The surface of ferredoxin covered by this antibody Fv ran across loops and parts of helices and strands, mixing acidic side chains, exposed backbone and a small hydrophobic patch. All structures and binding outcomes here were computed, not measured.

Target sequence: MRIHIDQDECIECGLCASTCPDVFEQNEGQKANIVKCYQLGGASDGEVGEPLQKCAEEAAASCPVEAIDTGD

Starting design: VH: QVQLVQSGAEVKKPGASVKVSCKAFGYNFTKRYMHWVRQAPGQGLEWVGWIRLKTGKTKYAQKFQGRVTMTRDTSISTAYMELSRLRSDDTAVYYCARNVRTRVDPFQQVWGQGTMVTVSS VL: DIQMTQSPSSVSASVGDRVTIACRASQDIIFVVNWYQQRPGKAPQLLIYAASSLASGVPSRFSGSGSGTDFTLTINSLQPEDFATYYCQQLYDLPRTFGGGTKLEIK

In silico complex, binder last:
């Protein structure tokens, strides 16, 4: 599963990291990142396997500004 | 410009179903979600649910679970909300709404004009 | 479900006045709140997202503040077009519940 965070639209609320901490991280006052071991070329892009797909989709669906895209 | 145009007003009897359409213009249809919100006459706003336009995945408020079905047809850029087993307290204006990014500029949200659904004996 | 309690339910004010509308969440929702304006017979329009960020095209006389459970919408120097009903909405959890609304009327 490919994951993209639009960091320009991210409001830094921390919900994605709270919902799916294995995939998303966010330091206070900073934009959300994909956890380094799943990054593809940068902090806003990544890929995860089947065990993490459900929680990544839940985090994307819960994003209040819809800044996270999950797709293949 | 970015626009949502909804189907016309409907009058239904209790126990019937209604299907409201919401056609999107001027933005990539499959991006993000379509939200549905209703408003009974003289009352506040109530979130019904959303559909992820790319995948068709849905989430509904619990009170509508089992009675509401949200779908979309990407070939005609149209989302649908169907509400079954209608009751008089389902009388409301039903809105579609979506979040839109038109540039690297601030967040934008677009609403349809609303569809009045009247349920009466 | 997260309850959003708005106060007052209505307010009368004059053009040029400053008005403050409150919204309280039944639990900590960080700052994940939108504010909407609804003019009679029209769809709602987004004014504020993330508690304090102005939506595109919204006049600077509108401002939002708050975090945790207590949020406010402030309108400085009311204009004739500002007489409408205002709603808060939490986006912290599903369902995305709205406050009961505040009707702003001309005095």
């Amino acid at each position: 599963m490919r994951i993209h965070i639009d960091q320009d639209e991210c409001i830094e609320c921390g919900l994605c990291a709270s919902t799916c901490p294995d995939v998303f991280e966010q330091n206070e006052g900073q934009k959300a990142n994909i956890v380094k071991c799943y990054q593809l070329g940068g902090a806003s892009d990544g890929e995860v396997g089947e065990p993490l797909q459900k929680c990544a989709e839940e985090a994307a669906a819960s994003c209040p500004v819809e800044a996270i895209d999950t797709g293949d | 410009q970015v626009q949502l145009v909804q189907s016309g007003a409907e009058v239904k009897k209790p126990g019937a179903s209604v299907k409201v359409s919401c056609k999107a213009f001027g933005y990539n249809f499959t991006k993000r979600y379509m939200h549905w919100v209703r408003q009974a006459p003289g009352q506040g706003l109530e979130w019904v649910g959303w559909i992820r336009l790319k995948t068709g995945k849905t989430k509904y408020a619990q009170k509508f679970q089992g009675r509401v079905t949200m779908t979309r047809d990407t070939s005609i850029s149209t989302a649908y909300m169907e509400l079954s087993r209608l009751r008089s307290d389902d009388t409301a204006v039903y809105y579609c709404a979506r979040n839109v990014r038109t540039r690297v500029d601030p967040f934008q949200q677009v609403w349809g004009q609303g569809t009045m659904v009247t349920v009466s004996s | 479900d997260i309850q959003m309690t708005q106060s007052p339910s209505s307010v009368s004010a004059s053009v040029g006045d400053r008005v403050t509308i409150a919204c309280r969440a039944s639990q900590d929702i960080i700052f994940v709140v939108n504010w909407y304006q609804q003019r009679p017979g029209k769809a709602p329009q987004l004014l504020i997202y993330a508690a304090s960020s102005l939506a595109s095209g919204v006049p600077s006389r509108f401002s939002g503040s708050g975090s945790g459970t207590d949020f406010t919408l402030t309108i400085n120097s009311l204009q004739p077009e500002d007489f409408a009903t205002y709603y808060c909405q939490q986006l912290y959890d599903l369902p995305r519940t709205f406050g009961g609304g505040t009707k702003l009327e001309i005095k």

The prefixes H: and L: mark the binder's heavy and light chains, and unprefixed residues belong to the target. Numbering is sequential along each chain. Each trial was compared with the template, the best design up to that point.

## Trial 1

H:Asn99 to Pro replaced a CDR-H3 residue that lay against Glu66 and hydrogen-bonded to it. With this substitution, the binder was predicted to grip the target worse. Proline still touched Glu66 but could not donate a hydrogen bond, and H:Arg101 lost its salt bridge to Asp6, suggesting that the rigid ring also disturbed the loop.

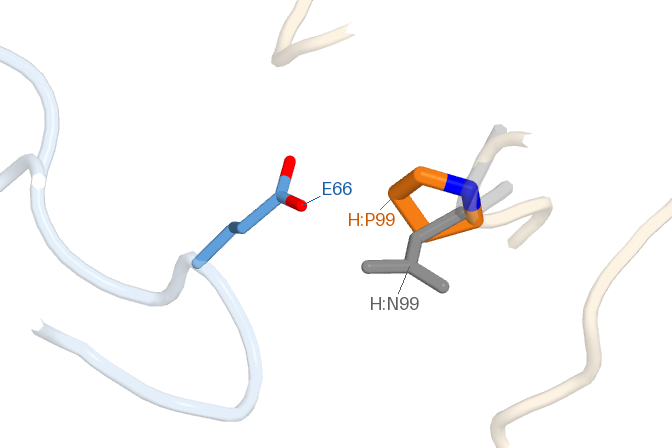
H:Asn99 to Pro near Glu66, with the old side chain gray, the new one orange and the target blue. Dashes in these pictures mark polar contacts in a single prediction; the text counts only contacts that most of the models share.

## Trial 2

H:Tyr33 to Pro removed a CDR-H1 ring resting on Ala61 and Glu66. It rendered the modelled binder far less potent at binding. Proline reached only Glu66, the binder shifted, and H:Arg52 lost its links to Asp69 and the Thr70 backbone. Proline's backbone constraint may have mattered more than the missing tyrosine.

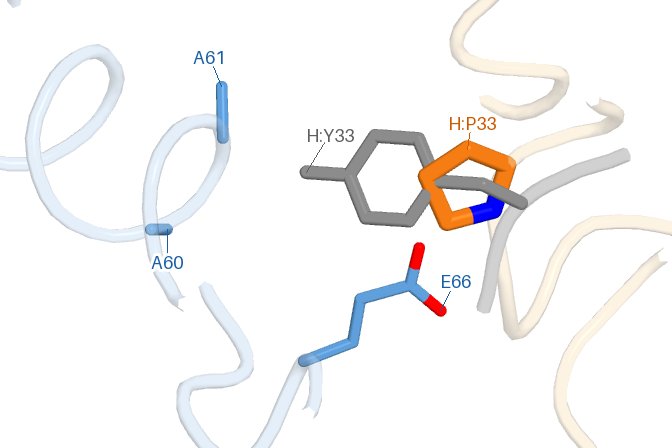
H:Tyr33 to Pro beside Ala60, Ala61 and Glu66.

## Trial 3

L:Arg96 to Ile changed a CDR-L3 residue that hydrogen-bonded to the Ser62 backbone. The prediction was a looser binder than the template. Isoleucine found no lasting contact, and the bridge from H:Lys57 to Glu57 disappeared. A short, nonpolar side chain probably could not satisfy that exposed backbone.

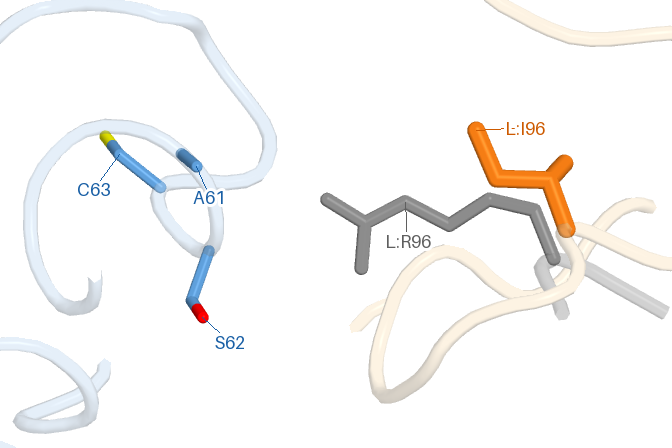
L:Arg96 to Ile beside Ala61, Ser62 and Cys63.

## Trial 4

H:Phe107 to His exchanged a CDR-H3 ring that leaned on Val65. With histidine present, the computed hold tightened, and this variant became the template. Histidine kept the Val65 contact, touched Glu9 and hydrogen-bonded to its backbone, while H:Pro106 also met Glu9. A polar ring apparently suited this boundary between hydrophobic and acidic surface.

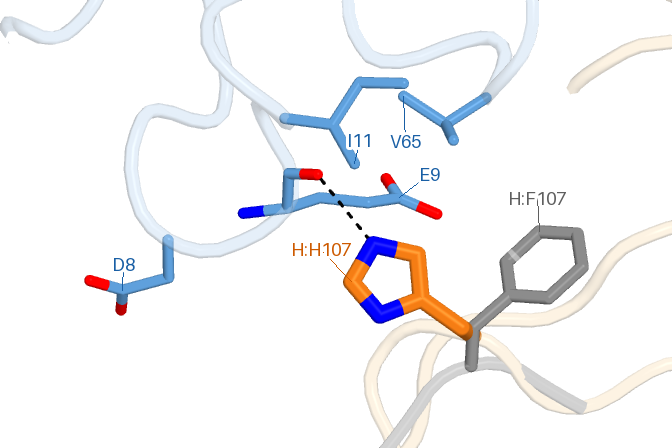
H:Phe107 to His among Asp8, Glu9, Ile11 and Val65.

## Trial 5

L:Val32 to Tyr altered a CDR-L1 contact with Pro64, and L:Arg96 to Glu replaced the donor to the Ser62 backbone. Under this pair, predicted affinity moved sharply downward. The binder could not be placed reliably, leaving its contacts unknown. Tyrosine may have crowded Pro64, or the acidic target may have repelled glutamate.

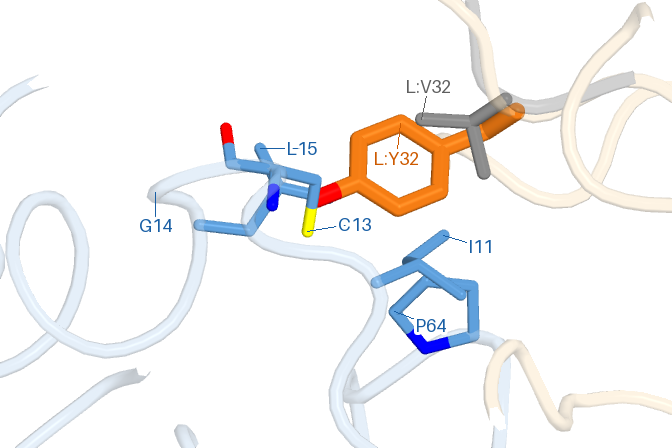
L:Val32 to Tyr, overlaid on the template's pose, near Ile11, Cys13, Leu15 and Pro64.

## Trial 6

H:Lys54 to Ile changed a CDR-H2 partner of Asp69 and the Thr70 backbone, while L:Phe31 to Tyr changed a CDR-L1 ring lying on Ile11 and Cys13. With both, the modelled binder gripped worse. Tyrosine kept the packing and added hydrogen bonds to the Ile11 and Glu12 backbone, but isoleucine made no stable contact, and H:Arg52 also lost its Asp69 bridge. The lost charge pairing plausibly outweighed the gains.

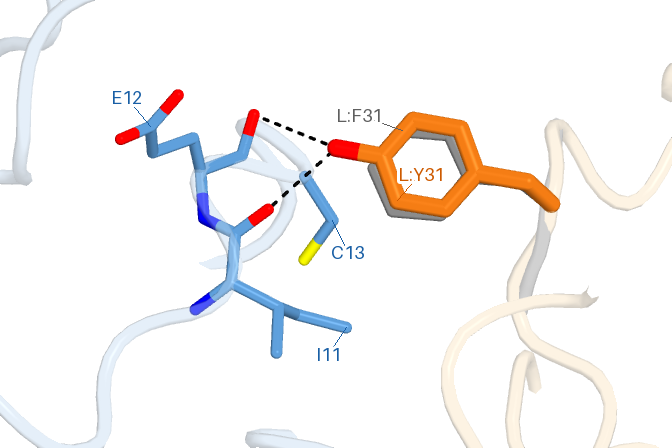
L:Phe31 to Tyr beside Ile11, Glu12 and Cys13.

## Trial 7

H:Arg101 to Gly removed the CDR-H3 side chain bridging Asp6 and Asp8, and L:Arg96 to Leu replaced the partner of Ser62. Together they left the binder far less potent in predicted binding. No dependable arrangement of the complex emerged. Losing positive charge from both chains probably hurt against this acidic target, though the effects could not be separated.

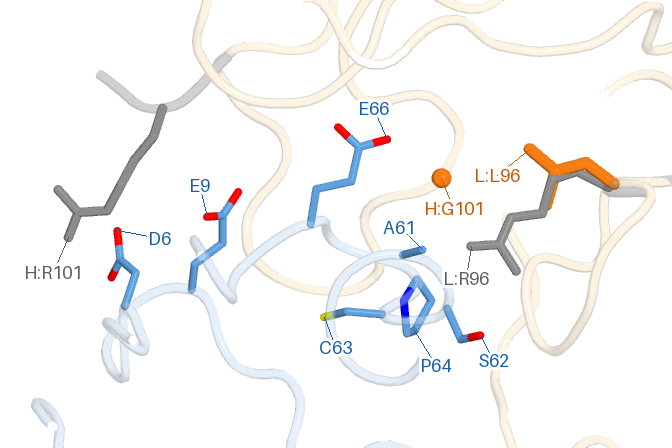
H:Arg101 to Gly and L:Arg96 to Leu, overlaid on the template's pose, near Asp6, Glu9, Ser62 and Glu66.

## Trial 8

H:Arg101 to Lys changed the partner of Asp6 and Asp8, while L:Leu94 to Tyr changed a CDR-L3 residue with no regular target contact. The pair made an expected tighter binder and was carried into the template. Lysine bridged to Asp6 and touched Glu9, tyrosine settled against Ala61 and hydrogen-bonded to its backbone, and L:Val32 reached Leu15. Adding a contact while preserving charge may explain the gain, but neither substitution was tested alone.

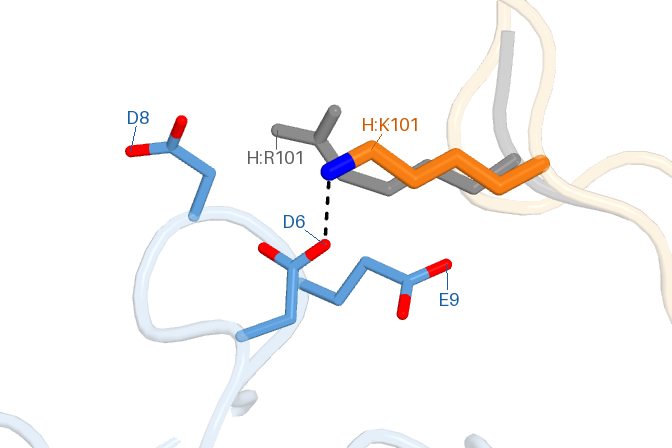
H:Arg101 to Lys beside Asp6, Asp8 and Glu9.

## Trial 9

H:Tyr33 to Thr replaced the ring on Ala61 and Glu66, and L:Tyr92 to Leu replaced a CDR-L3 ring on Leu15. With both present, the predicted hold loosened greatly. Threonine hydrogen-bonded to Glu66 and L:Tyr94 to Ser62, but leucine only grazed Leu15. Meanwhile H:His35 lost its bond to Glu66, H:Arg52 its bond to the Thr70 backbone, and H:Lys54 its Asp69 bridge. Either the thinner packing or the rearranged polar network could have been responsible.

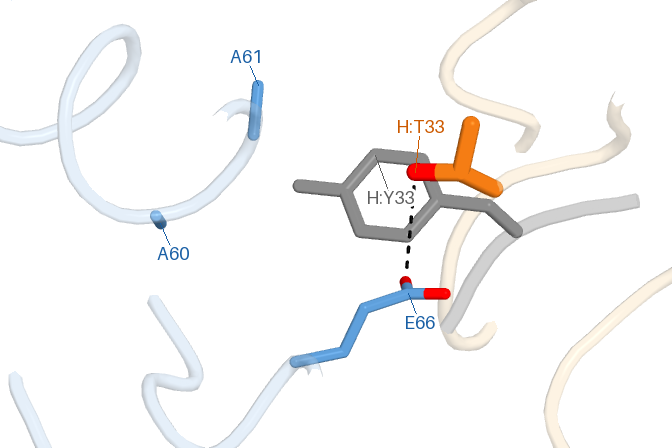
H:Tyr33 to Thr beside Ala60, Ala61 and Glu66.

## Trial 10

H:Lys101 to Glu reversed the charge facing Asp6 and Glu9, and L:Phe31 to Trp enlarged the ring on Ile11 and Cys13. Under these substitutions, computed affinity moved downward. Tryptophan retained the packing and added Glu12, whereas glutamate sat close to Asp6 and Glu9. Repulsion between like charges seemed the likelier cause, although tryptophan could have contributed.

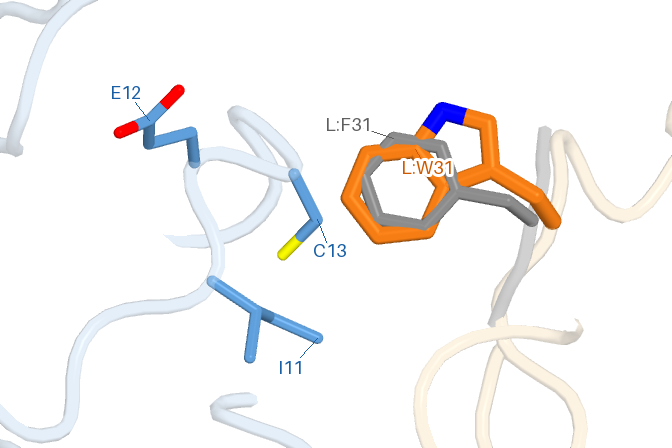
L:Phe31 to Trp beside Ile11, Glu12 and Cys13.

## Trial 11

H:Arg32 to Lys changed a CDR-H1 residue that bridged to Glu9 and bonded to the Glu66 backbone, while L:Ala55 to Leu changed a CDR-L2 residue without a stable target contact. With both, the binder was predicted to grip better, and it became the template. Lysine reproduced arginine's contacts, and leucine remained unengaged. H:Lys101 gained a bridge to Asp8, but packing was lost between H:Tyr33 and Ala61, H:Pro106 and Glu9, and L:Val32 and Leu15. These contacts did not clearly explain the improvement.

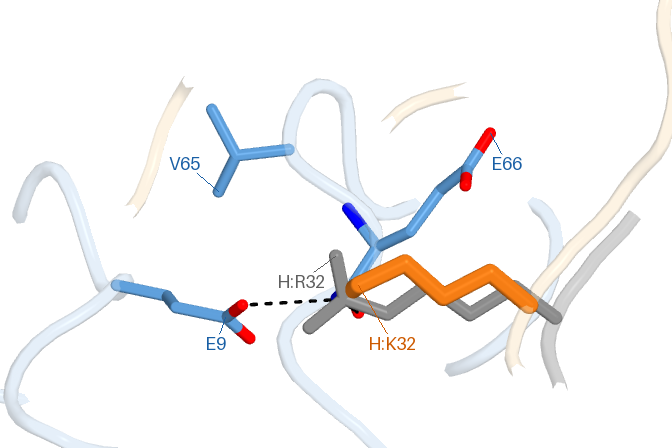
H:Arg32 to Lys beside Glu9, Val65 and Glu66.

## Trial 12

H:Pro106 to Ser altered a CDR-H3 residue that just brushed Asp8 and Glu9. It rendered the modelled binder neither appreciably more nor less potent at binding, so the template stayed. Serine rested against Glu9, a contact that apparently added little.

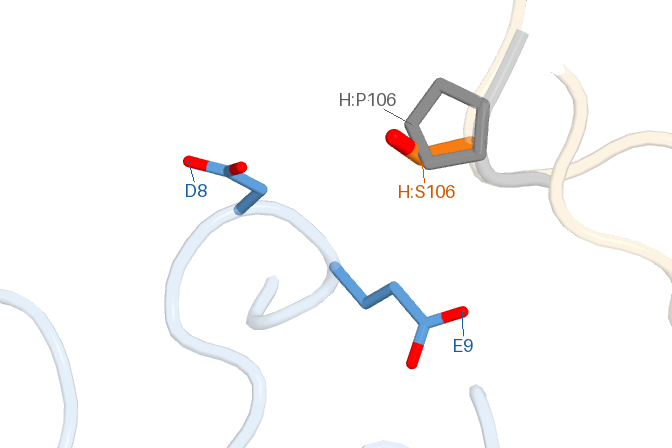
H:Pro106 to Ser beside Asp8 and Glu9.

## Trial 13

H:Tyr33 to Gly deleted the side chain lying on Glu66. The predicted binder was about as tight as the template, which was kept. Glycine's backbone and H:Trp50 hydrogen-bonded to Glu66 as H:His35 let go. H:Arg52 traded its links to Asp69 and the Thr70 backbone for the Ile68 backbone, and H:Lys57 bridged to Glu58. These gains seemingly offset the losses, making the ring dispensable.

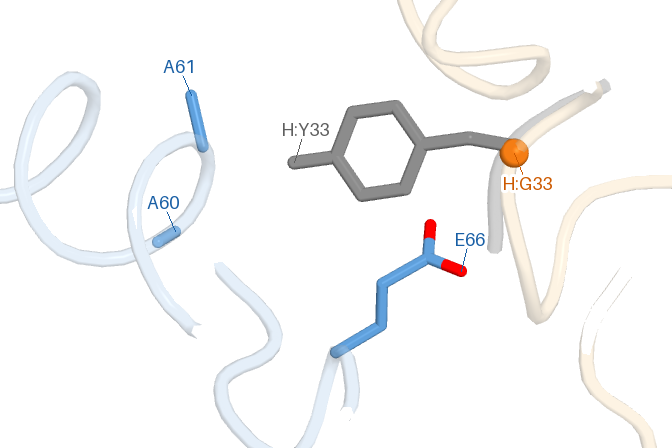
H:Tyr33 to Gly beside Ala60, Ala61 and Glu66.

## Trial 14

L:Arg96 to Met replaced a side chain now bonded to the backbone of both Ser62 and Cys63. With methionine present, the computed hold loosened. It made no persistent contact, and L:Tyr94 lost its packing against Ala61. Length alone seemed a poor substitute for arginine's charge and hydrogen-bond donors.

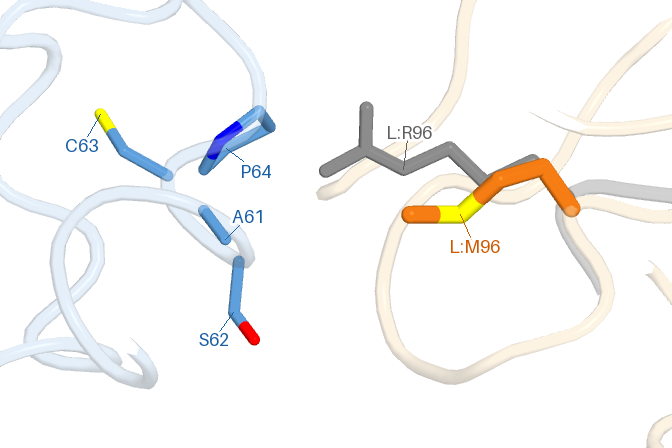
L:Arg96 to Met beside Ala61, Ser62, Cys63 and Pro64.

## Trial 15

H:Asn99 to Arg changed a hydrogen-bond partner of Glu66, and H:Val104 to Thr changed a CDR-H3 residue with no lasting target contact. Under this pair, predicted affinity hardly moved, and the template stayed. Arginine lay against Val65 and Glu66 and bonded to the Val65 backbone, while threonine remained unengaged. The new hydrogen bond may have compensated for the old.

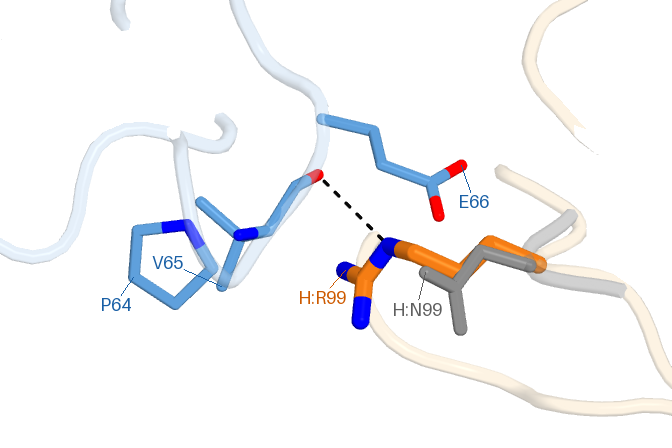
H:Asn99 to Arg beside Pro64, Val65 and Glu66.

## The best design

The variant from trial 11 ranked highest, with predicted binding far better than the start and a confidently modelled interface. It carried H:Arg32 to Lys, H:Arg101 to Lys, H:Phe107 to His, L:Ala55 to Leu and L:Leu94 to Tyr.

Final sequence: VH: QVQLVQSGAEVKKPGASVKVSCKAFGYNFTKKYMHWVRQAPGQGLEWVGWIRLKTGKTKYAQKFQGRVTMTRDTSISTAYMELSRLRSDDTAVYYCARNVKTRVDPHQQVWGQGTMVTVSS VL: DIQMTQSPSSVSASVGDRVTIACRASQDIIFVVNWYQQRPGKAPQLLIYAASSLLSGVPSRFSGSGSGTDFTLTINSLQPEDFATYYCQQLYDYPRTFGGGTKLEIK

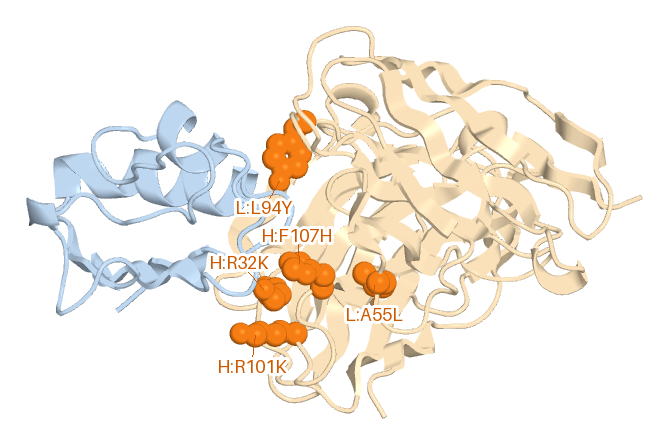
The whole final complex, with the target pale blue, the binder pale orange and side chains differing from the start as orange spheres.

## What this target wants

The predictions favored positive side chains opposite the target's acids: H:Lys32 at Glu9, H:Lys101 at Asp6 and Asp8, and H:Arg52 and H:Lys54 at Asp69. They also favored hydrogen-bond donors facing exposed backbone. Single substitutions supported H:His107 at Glu9 and L:Arg96 at Ser62 and Cys63, whereas L:Tyr94 at Ala61 was supported only as part of a pair.

H:His35 and H:Asn99 supplied polar partners for Glu66. Aromatic and aliphatic light-chain residues covered the hydrophobic patch, with L:Phe31 and L:Tyr49 on Ile11, L:Ile30 and L:Tyr92 on Leu15, and L:Val32 and L:Leu91 on Pro64.

The models tolerated glycine at H:33, serine at H:106 and, within a pair, arginine at H:99. They argued against proline at H:33 or H:99 and nonpolar side chains at L:96. Less directly, the paired trials warned against acidic residues at H:101 or L:96, and against removing the positive charge at H:54 or H:101.